# Design review: a nanobody against UPF0235 protein PYRAB05010

The target is UPF0235 protein PYRAB05010 from Pyrococcus abyssi.

Target sequence: MLKEVREGVILRVIVKPNARENSIEGIDEWRGRIKVNIKAQPVKGKANRELIKFLSNLFGAEVEILKGETSREKDVLVRGVNLEEVKRRLKL

Starting nanobody, numbered sequentially like the target: QLQLVESGGGLVQPGGSLRLSCEASGSVSDISAMAWYRQAPGKQRELVAWITTSGITNYADSVKGRFTISRDNAKNTVYLQMNSLRPEDTAIYYCAADTIRSITLKTHWGKGTPVTVSS

A model of the two together, with the target as the first chain:
Amino acid sequence: MLKEVREGVILRVIVKPNARENSIEGIDEWRGRIKVNIKAQPVKGKANRELIKFLSNLFGAEVEILKGETSREKDVLVRGVNLEEVKRRLKL
Amino acid sequence: QLQLVESGGGLVQPGGSLRLSCEASGSVSDISAMAWYRQAPGKQRELVAWITTSGITNYADSVKGRFTISRDNAKNTVYLQMNSLRPEDTAIYYCAADTIRSITLKTHWGKGTPVTVSS
Repeated sequence: MLKEVREGVILRVIVKPNARENSIEGIDEWRGRIKVNIKAQPVKGKANRELIKFLSNLFGAEVEILKGETSREKDVLVRGVNLEEVKRRLKL
Repeated sequence: QLQLVESGGGLVQPGGSLRLSCEASGSVSDISAMAWYRQAPGKQRELVAWITTSGITNYADSVKGRFTISRDNAKNTVYLQMNSLRPEDTAIYYCAADTIRSITLKTHWGKGTPVTVSS
């Protein structure tokens, strides 16, 4: 669910829209994905913009969606961080 | 308690410019990002632009190249410079401030400042 690369760390996430708050819910152990609650309707462009904002805010870093732009299952790059920093911010 | 006060809205002709300001006060130490949203009559509120305390910015495609978000961290104030305004930019513009505690983000809202773009 986490992969360190030259540019930063890739997170494998599963997005749950229509949440009450933006938050990290936990880990989907079966899928190997981090469950992310997003307080936005499941209109994909809208939820994606809120997801990027939430994660950029959480990690203090630029974030982009690499894979799954139209899917709830996404791969997201967090730029300029290492694996230890990501684990600390996620409380892992 | 966190308070957000918007200013700078008004009536402007198409092609004109406005500069919105939003000053945060009260419990400001936990703010991690500030943003502008807007809501036109009969439409849902949409995220226009945001800026983190580290200076990361993002814009809706509809405003890229025309709007610029900036901040003065010393004054806990965020600005939205709106250039080349169009009638479809007519909306109530809301300031928002995000606070993060652990892994949960909470958003605080201003009362809004109306912007009307009309000839």

All structures and binding effects here are computed, and would need confirming by experiment.

## A33N and S54Y

In the binder, A33 in CDR1 grazes target N57, and S54 in CDR2 grazes target G60. With both swaps, the binder ends up with far worse predicted binding. No reliable bound structure emerges, so neither larger side chain can be singled out. The starting design remains the running best.

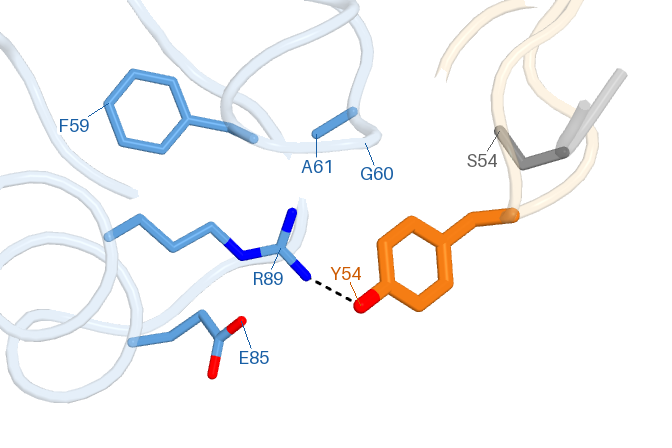
S54Y beside target G60, A61 and R89, with the old side chain gray, the new one orange and target residues blue. The close-ups each come from a single predicted structure, whose polar contacts are dashed; only those that persist from model to model count as bonds in the text.

## I56H, Y59A and L105N

Binder I56 rests against target A61 and E62, and binder Y59 skims target R49. In CDR3, L105 pairs its backbone with target N22 and contacts N22, F54 and N57. With these swaps tried, modelled binding drops steeply. The variant cannot be placed with confidence. Making two hydrophobic contact residues polar is a plausible cause, though Y59A may contribute.

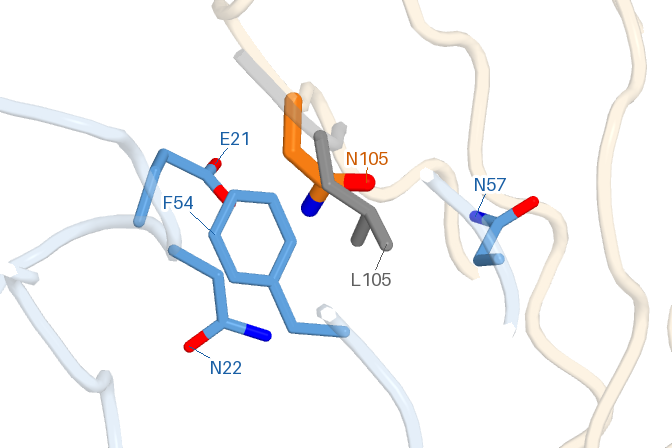
L105N near target N22, F54 and N57.

## S32N, I103Q and T104Q

Binder S32 hydrogen-bonds to target N57. Binder I103 pairs backbones with target I24 and touches I24 and L90, while binder T104 lies against target E21 and S23. The predicted binding call is a large loss. There is no dependable complex to inspect. Glutamine may suit the nonpolar patch at target I24 poorly, but its effect is not isolated.

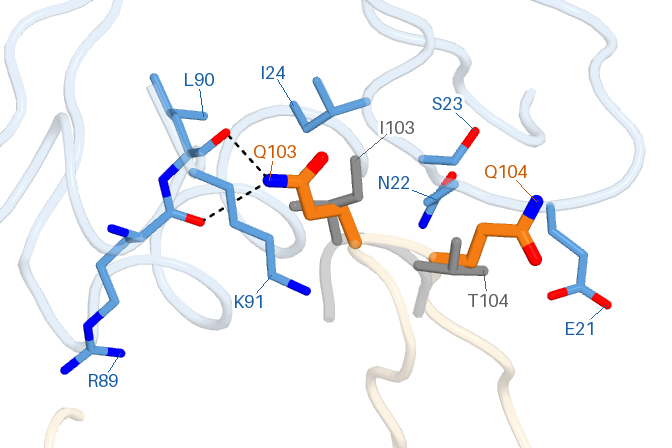
I103Q and T104Q near target E21, S23, I24 and L90.

## A33L

This swap enlarges binder A33, which only brushes target N57. Computationally, the variant binds very unfavorably compared with the running best. It finds no convincing placement on the target, so contacts cannot explain the loss.

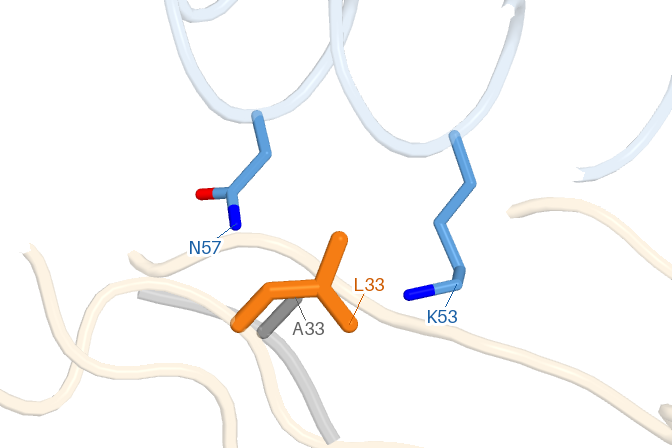
A33L beside target K53 and N57.

## I103T

Binder I103 sits on target I24 and L90, with a backbone hydrogen bond to I24. The predicted affinity of the I103T variant comes out ahead, making it the running best. Threonine keeps the same bond and the same neighbors. The smaller side chain may fit more easily, but the contacts do not reveal why it helps.

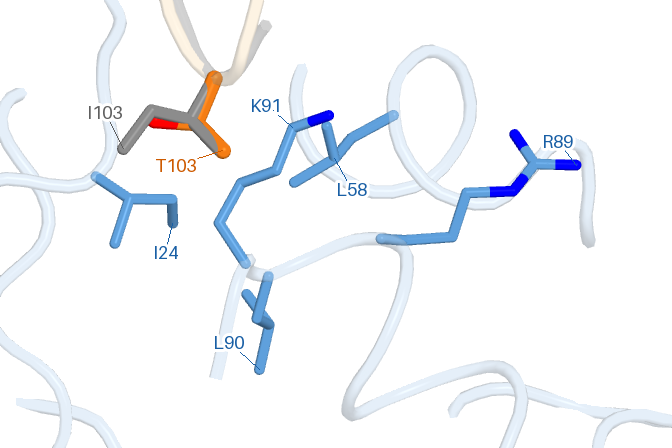
I103T near target I24, L90 and K91.

## V28T, A33L and T103L

Binder V28 in CDR1 has no lasting target contact, A33 grazes target N57, and binder T103 touches target I24 and L90. With these swaps, the binder ends up with slightly better predicted binding, and all three carry forward.

Binder L33 now lies against target K53 and N57. Binder L103 keeps the backbone bond and both neighbors, and also reaches target K91. Binder N58 loses its hydrogen bond to target R49, and binder L105 leaves target N57. Added nonpolar contact may outweigh these losses, though no single swap earns the credit. A33L alone is predicted to harm the starting design, so its effect appears to depend on the surrounding sequence.

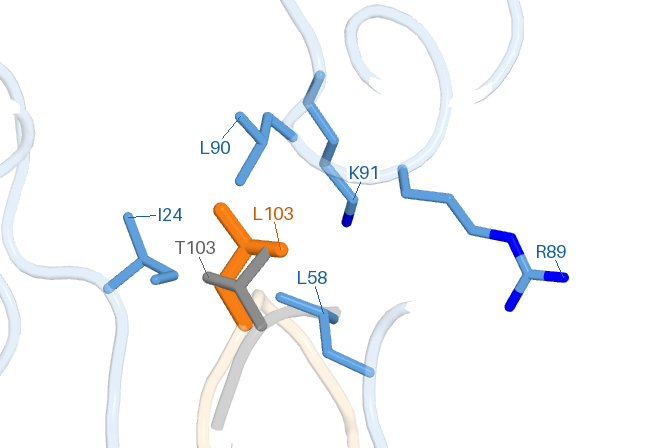
T103L near target I24, L90 and K91.

## I100M, T104Y and L105N

In CDR3, I100 covers target N57 and L58, T104 meets target E21 and S23, and L105 meets target N22 and F54. With all three replaced, binding falls sharply, per the model.

Binder M100 shifts to target F54, binder Y104 loses target S23, and binder N105 keeps its backbone bond but packs only against target F54. The backbone bond between binder L103 and target I24 also disappears, suggesting that the loop is less well seated.

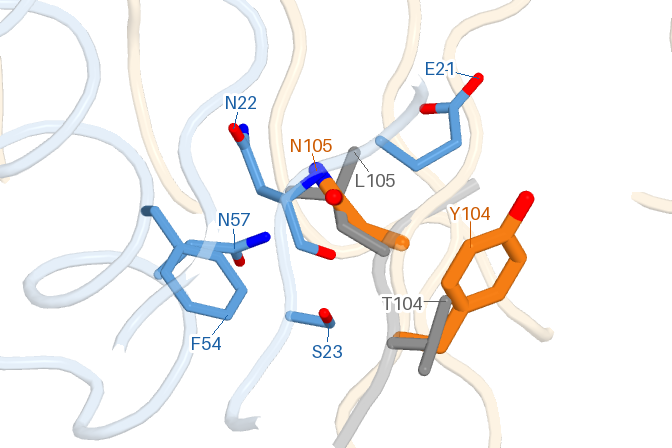
L105N and T104Y near target E21, N22, S23 and F54.

## S32T, I100Y and S102H

Binder S32 hydrogen-bonds to target N57, I100 contacts target N57 and L58, and S102 skims target K91. The computed binding call is a large loss.

Binder T32 preserves the hydrogen bond, while Y100 retains only target L58 and H102 makes no stable contact. The bulky rings in CDR3 are the likelier cause, although this variant cannot separate the swaps.

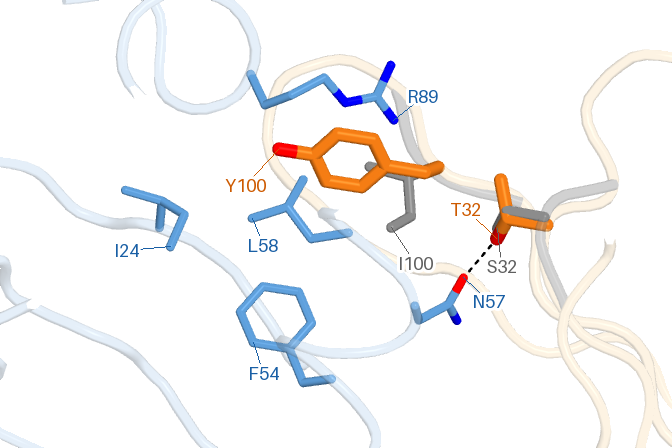
I100Y and S32T near target F54, N57 and L58.

## T104S

Binder T104 nestles against target E21 and S23. Computationally, the binder carrying T104S compares very unfavorably with the running best.

Serine forms a hydrogen bond to target E21 but gives up the packing, and binder S54 loses the hydrogen bond it makes to the target G60 backbone in the running best. The new polar contact apparently cannot replace threonine's methyl group, which may both fill space and favor an extended backbone.

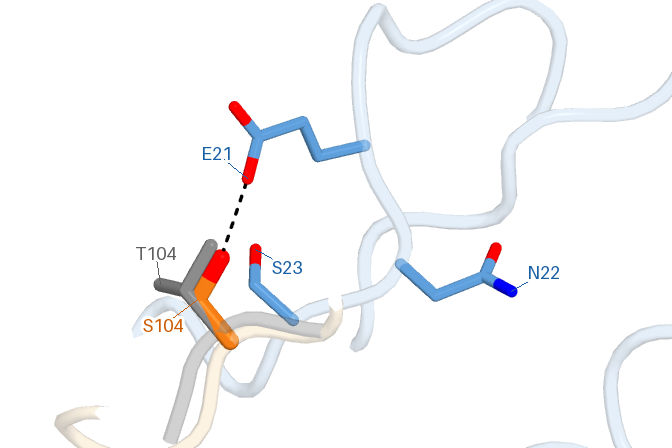
T104S beside target E21, N22 and S23.

## T104N

Here asparagine replaces the same binder threonine over target E21 and S23. The variant's predicted affinity comes out far behind the running best.

Binder N104 still touches both residues, so local contacts do not explain the drop. Farther away, CDR2 loses its bond to target G60 and its contact with target E62. Serine and asparagine both lack threonine's beta branch, so that shape may help position the binder.

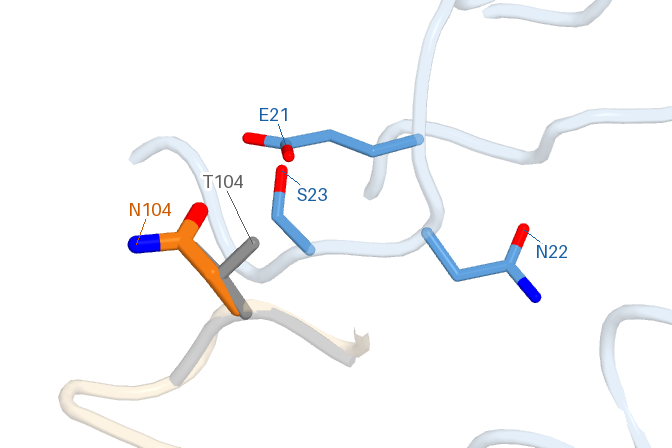
T104N beside target E21, N22 and S23.

## W50T

Binder W50 in CDR2 lies across K53 and S56 on the target helix. With W50T, the binder ends up binding far worse in the prediction.

Threonine makes no lasting contact. Binder L33 also loses target K53, and CDR2 loses its hold on target G60 and A61. The broad indole probably covers the aliphatic stem of the lysine and supports neighboring contacts in a way a short side chain cannot.

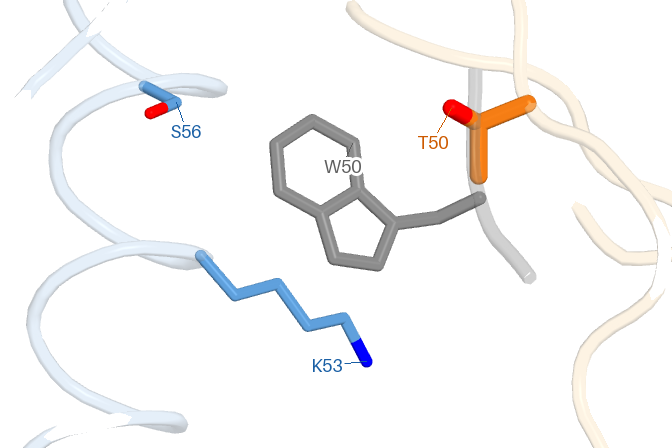
W50T opposite target K53 and S56.

## S54Y, I56M and T104Q

Binder S54 bonds to the target G60 backbone, I56 touches target A61 and E62, and T104 touches target E21 and S23. With this combination tried, modelled binding drops a long way.

Yet binder Y54 lies on target G60 and hydrogen-bonds to target R89, binder M56 adds target S56 and G60, and binder Q104 keeps both neighbors. The broader contact does not account for the result. Losing serine's bond to the backbone or threonine's shape may matter more, the latter agreeing with both single swaps at 104.

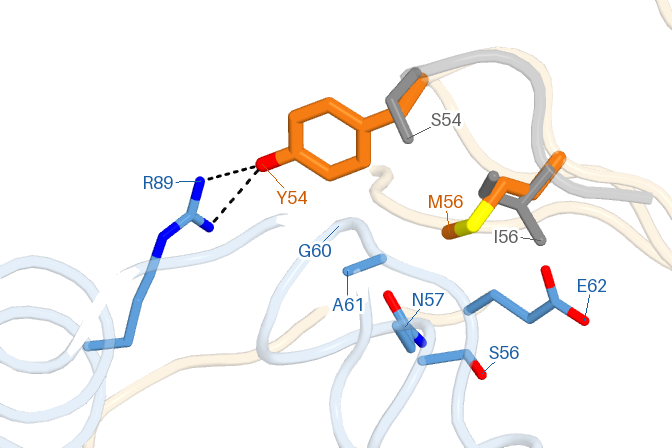
I56M and S54Y near target S56, G60, A61, E62 and R89.

## T52L, D98E and L105F

Binder T52 in CDR2 brushes target S56 and N57. In CDR3, D98 forms a salt bridge with target K53 and a hydrogen bond with N57, while binder L105 pairs backbones with target N22 and touches F54. The predicted binding call is a loss.

Binder L52 settles against target S56, N57 and G60. Binder E98 keeps both polar links, but its longer side chain brings negative charge near target E50. Binder F105 spreads over target F54, N57 and L58 without the backbone bond, and binder I100 loses its contacts there. Charge repulsion and crowding by the ring are both plausible costs.

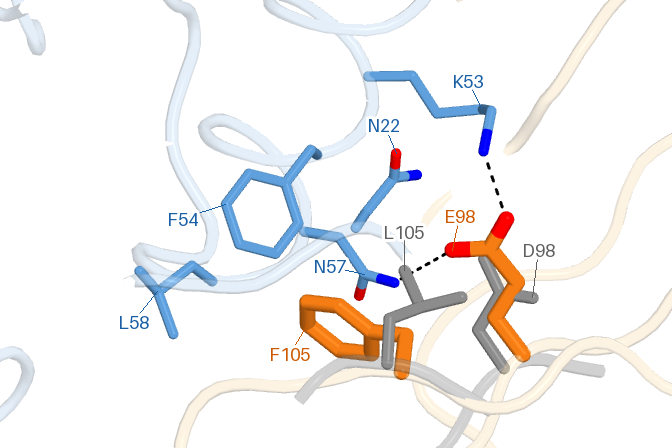
L105F and D98E near target N22, K53, F54, N57 and L58.

## L103I

Binder L103 contacts target I24, L90 and K91, and this swap restores the starting isoleucine. The variant's computed affinity comes out far behind the running best.

Isoleucine keeps the backbone bond but touches only target I24. The hydrogen bonds from binder S54 to target G60 and from binder D98 to target N57 also go. Beta branching alone is an unlikely cause, since threonine also outperforms isoleucine in an earlier variant. Branching combined with greater bulk may fit this patch poorly.

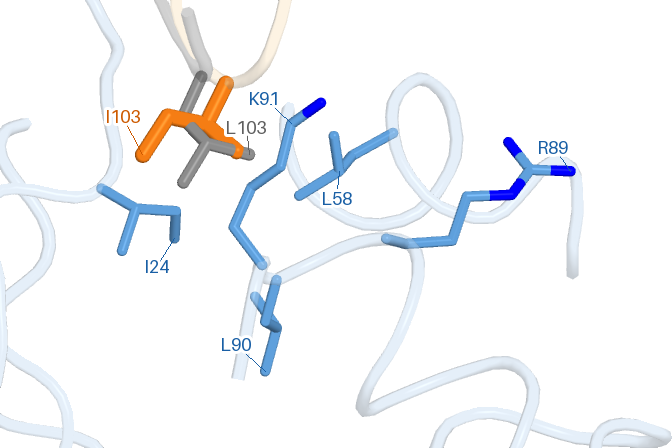
L103I near target I24, L90 and K91.

## S32T and N58D

Binder S32 hydrogen-bonds to target N57, while binder N58 in CDR2 has no stable target contact in the running best. Computationally, this variant binds slightly more favorably, and both swaps are kept.

Binder T32 preserves the bond and D58 stays free of the target. A steadier CDR1 or longer-range attraction to target R49 and K53 could help, but the contacts show no cause and neither swap is isolated.

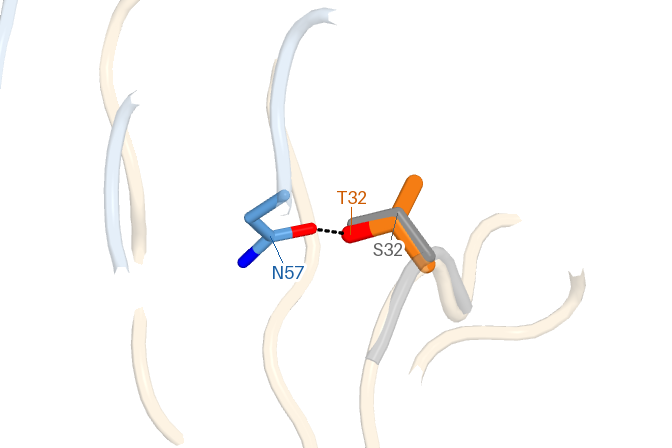
S32T beside target N57.

## The resulting design and what the target wants

The best design overall carries V28T, S32T, A33L, N58D and I103L. It is predicted to bind far better than the start, with a confidently modelled interface.

Final sequence: QLQLVESGGGLVQPGGSLRLSCEASGSTSDITLMAWYRQAPGKQRELVAWITTSGITDYADSVKGRFTISRDNAKNTVYLQMNSLRPEDTAIYYCAADTIRSLTLKTHWGKGTPVTVSS

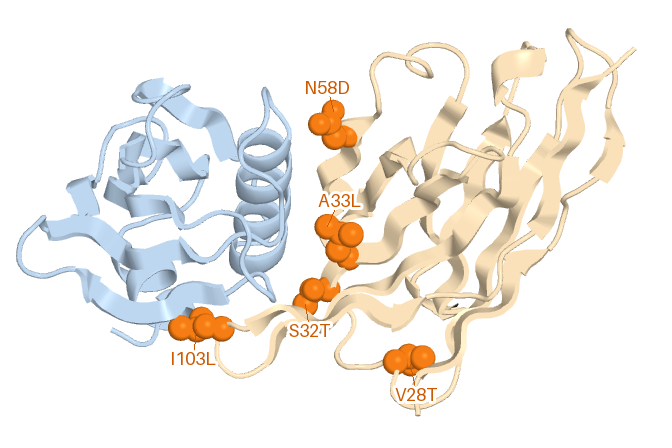
The final complex, with the target pale blue, the binder pale orange and side chains that differ from the start as orange spheres.

The predictions favor a CDR3 whose backbone pairs with target I24 and N22 through binder positions 103 and 105. They prefer leucine to isoleucine at 103, where it reaches target L90 and K91, and threonine to serine or asparagine at 104. Medium aliphatic side chains at binder 100 and 105 also appear preferable, though that evidence comes from combined swaps.

Along the target helix at K53 to N57, the favored binder offers a large aromatic at 50, a short acid at 98 and a small hydroxyl at 32, with leucine at 33 acceptable in some backgrounds only. Binder S54 and I56 hold the adjoining target loop from G60 to E62. The predictions argue against shrinking binder W50 or replacing T104 and, less directly, against bulky rings in CDR3 or a longer acid near target E50. They do not reward extra contact that comes at the expense of hydrogen bonds to the target backbone at N22, I24 or G60.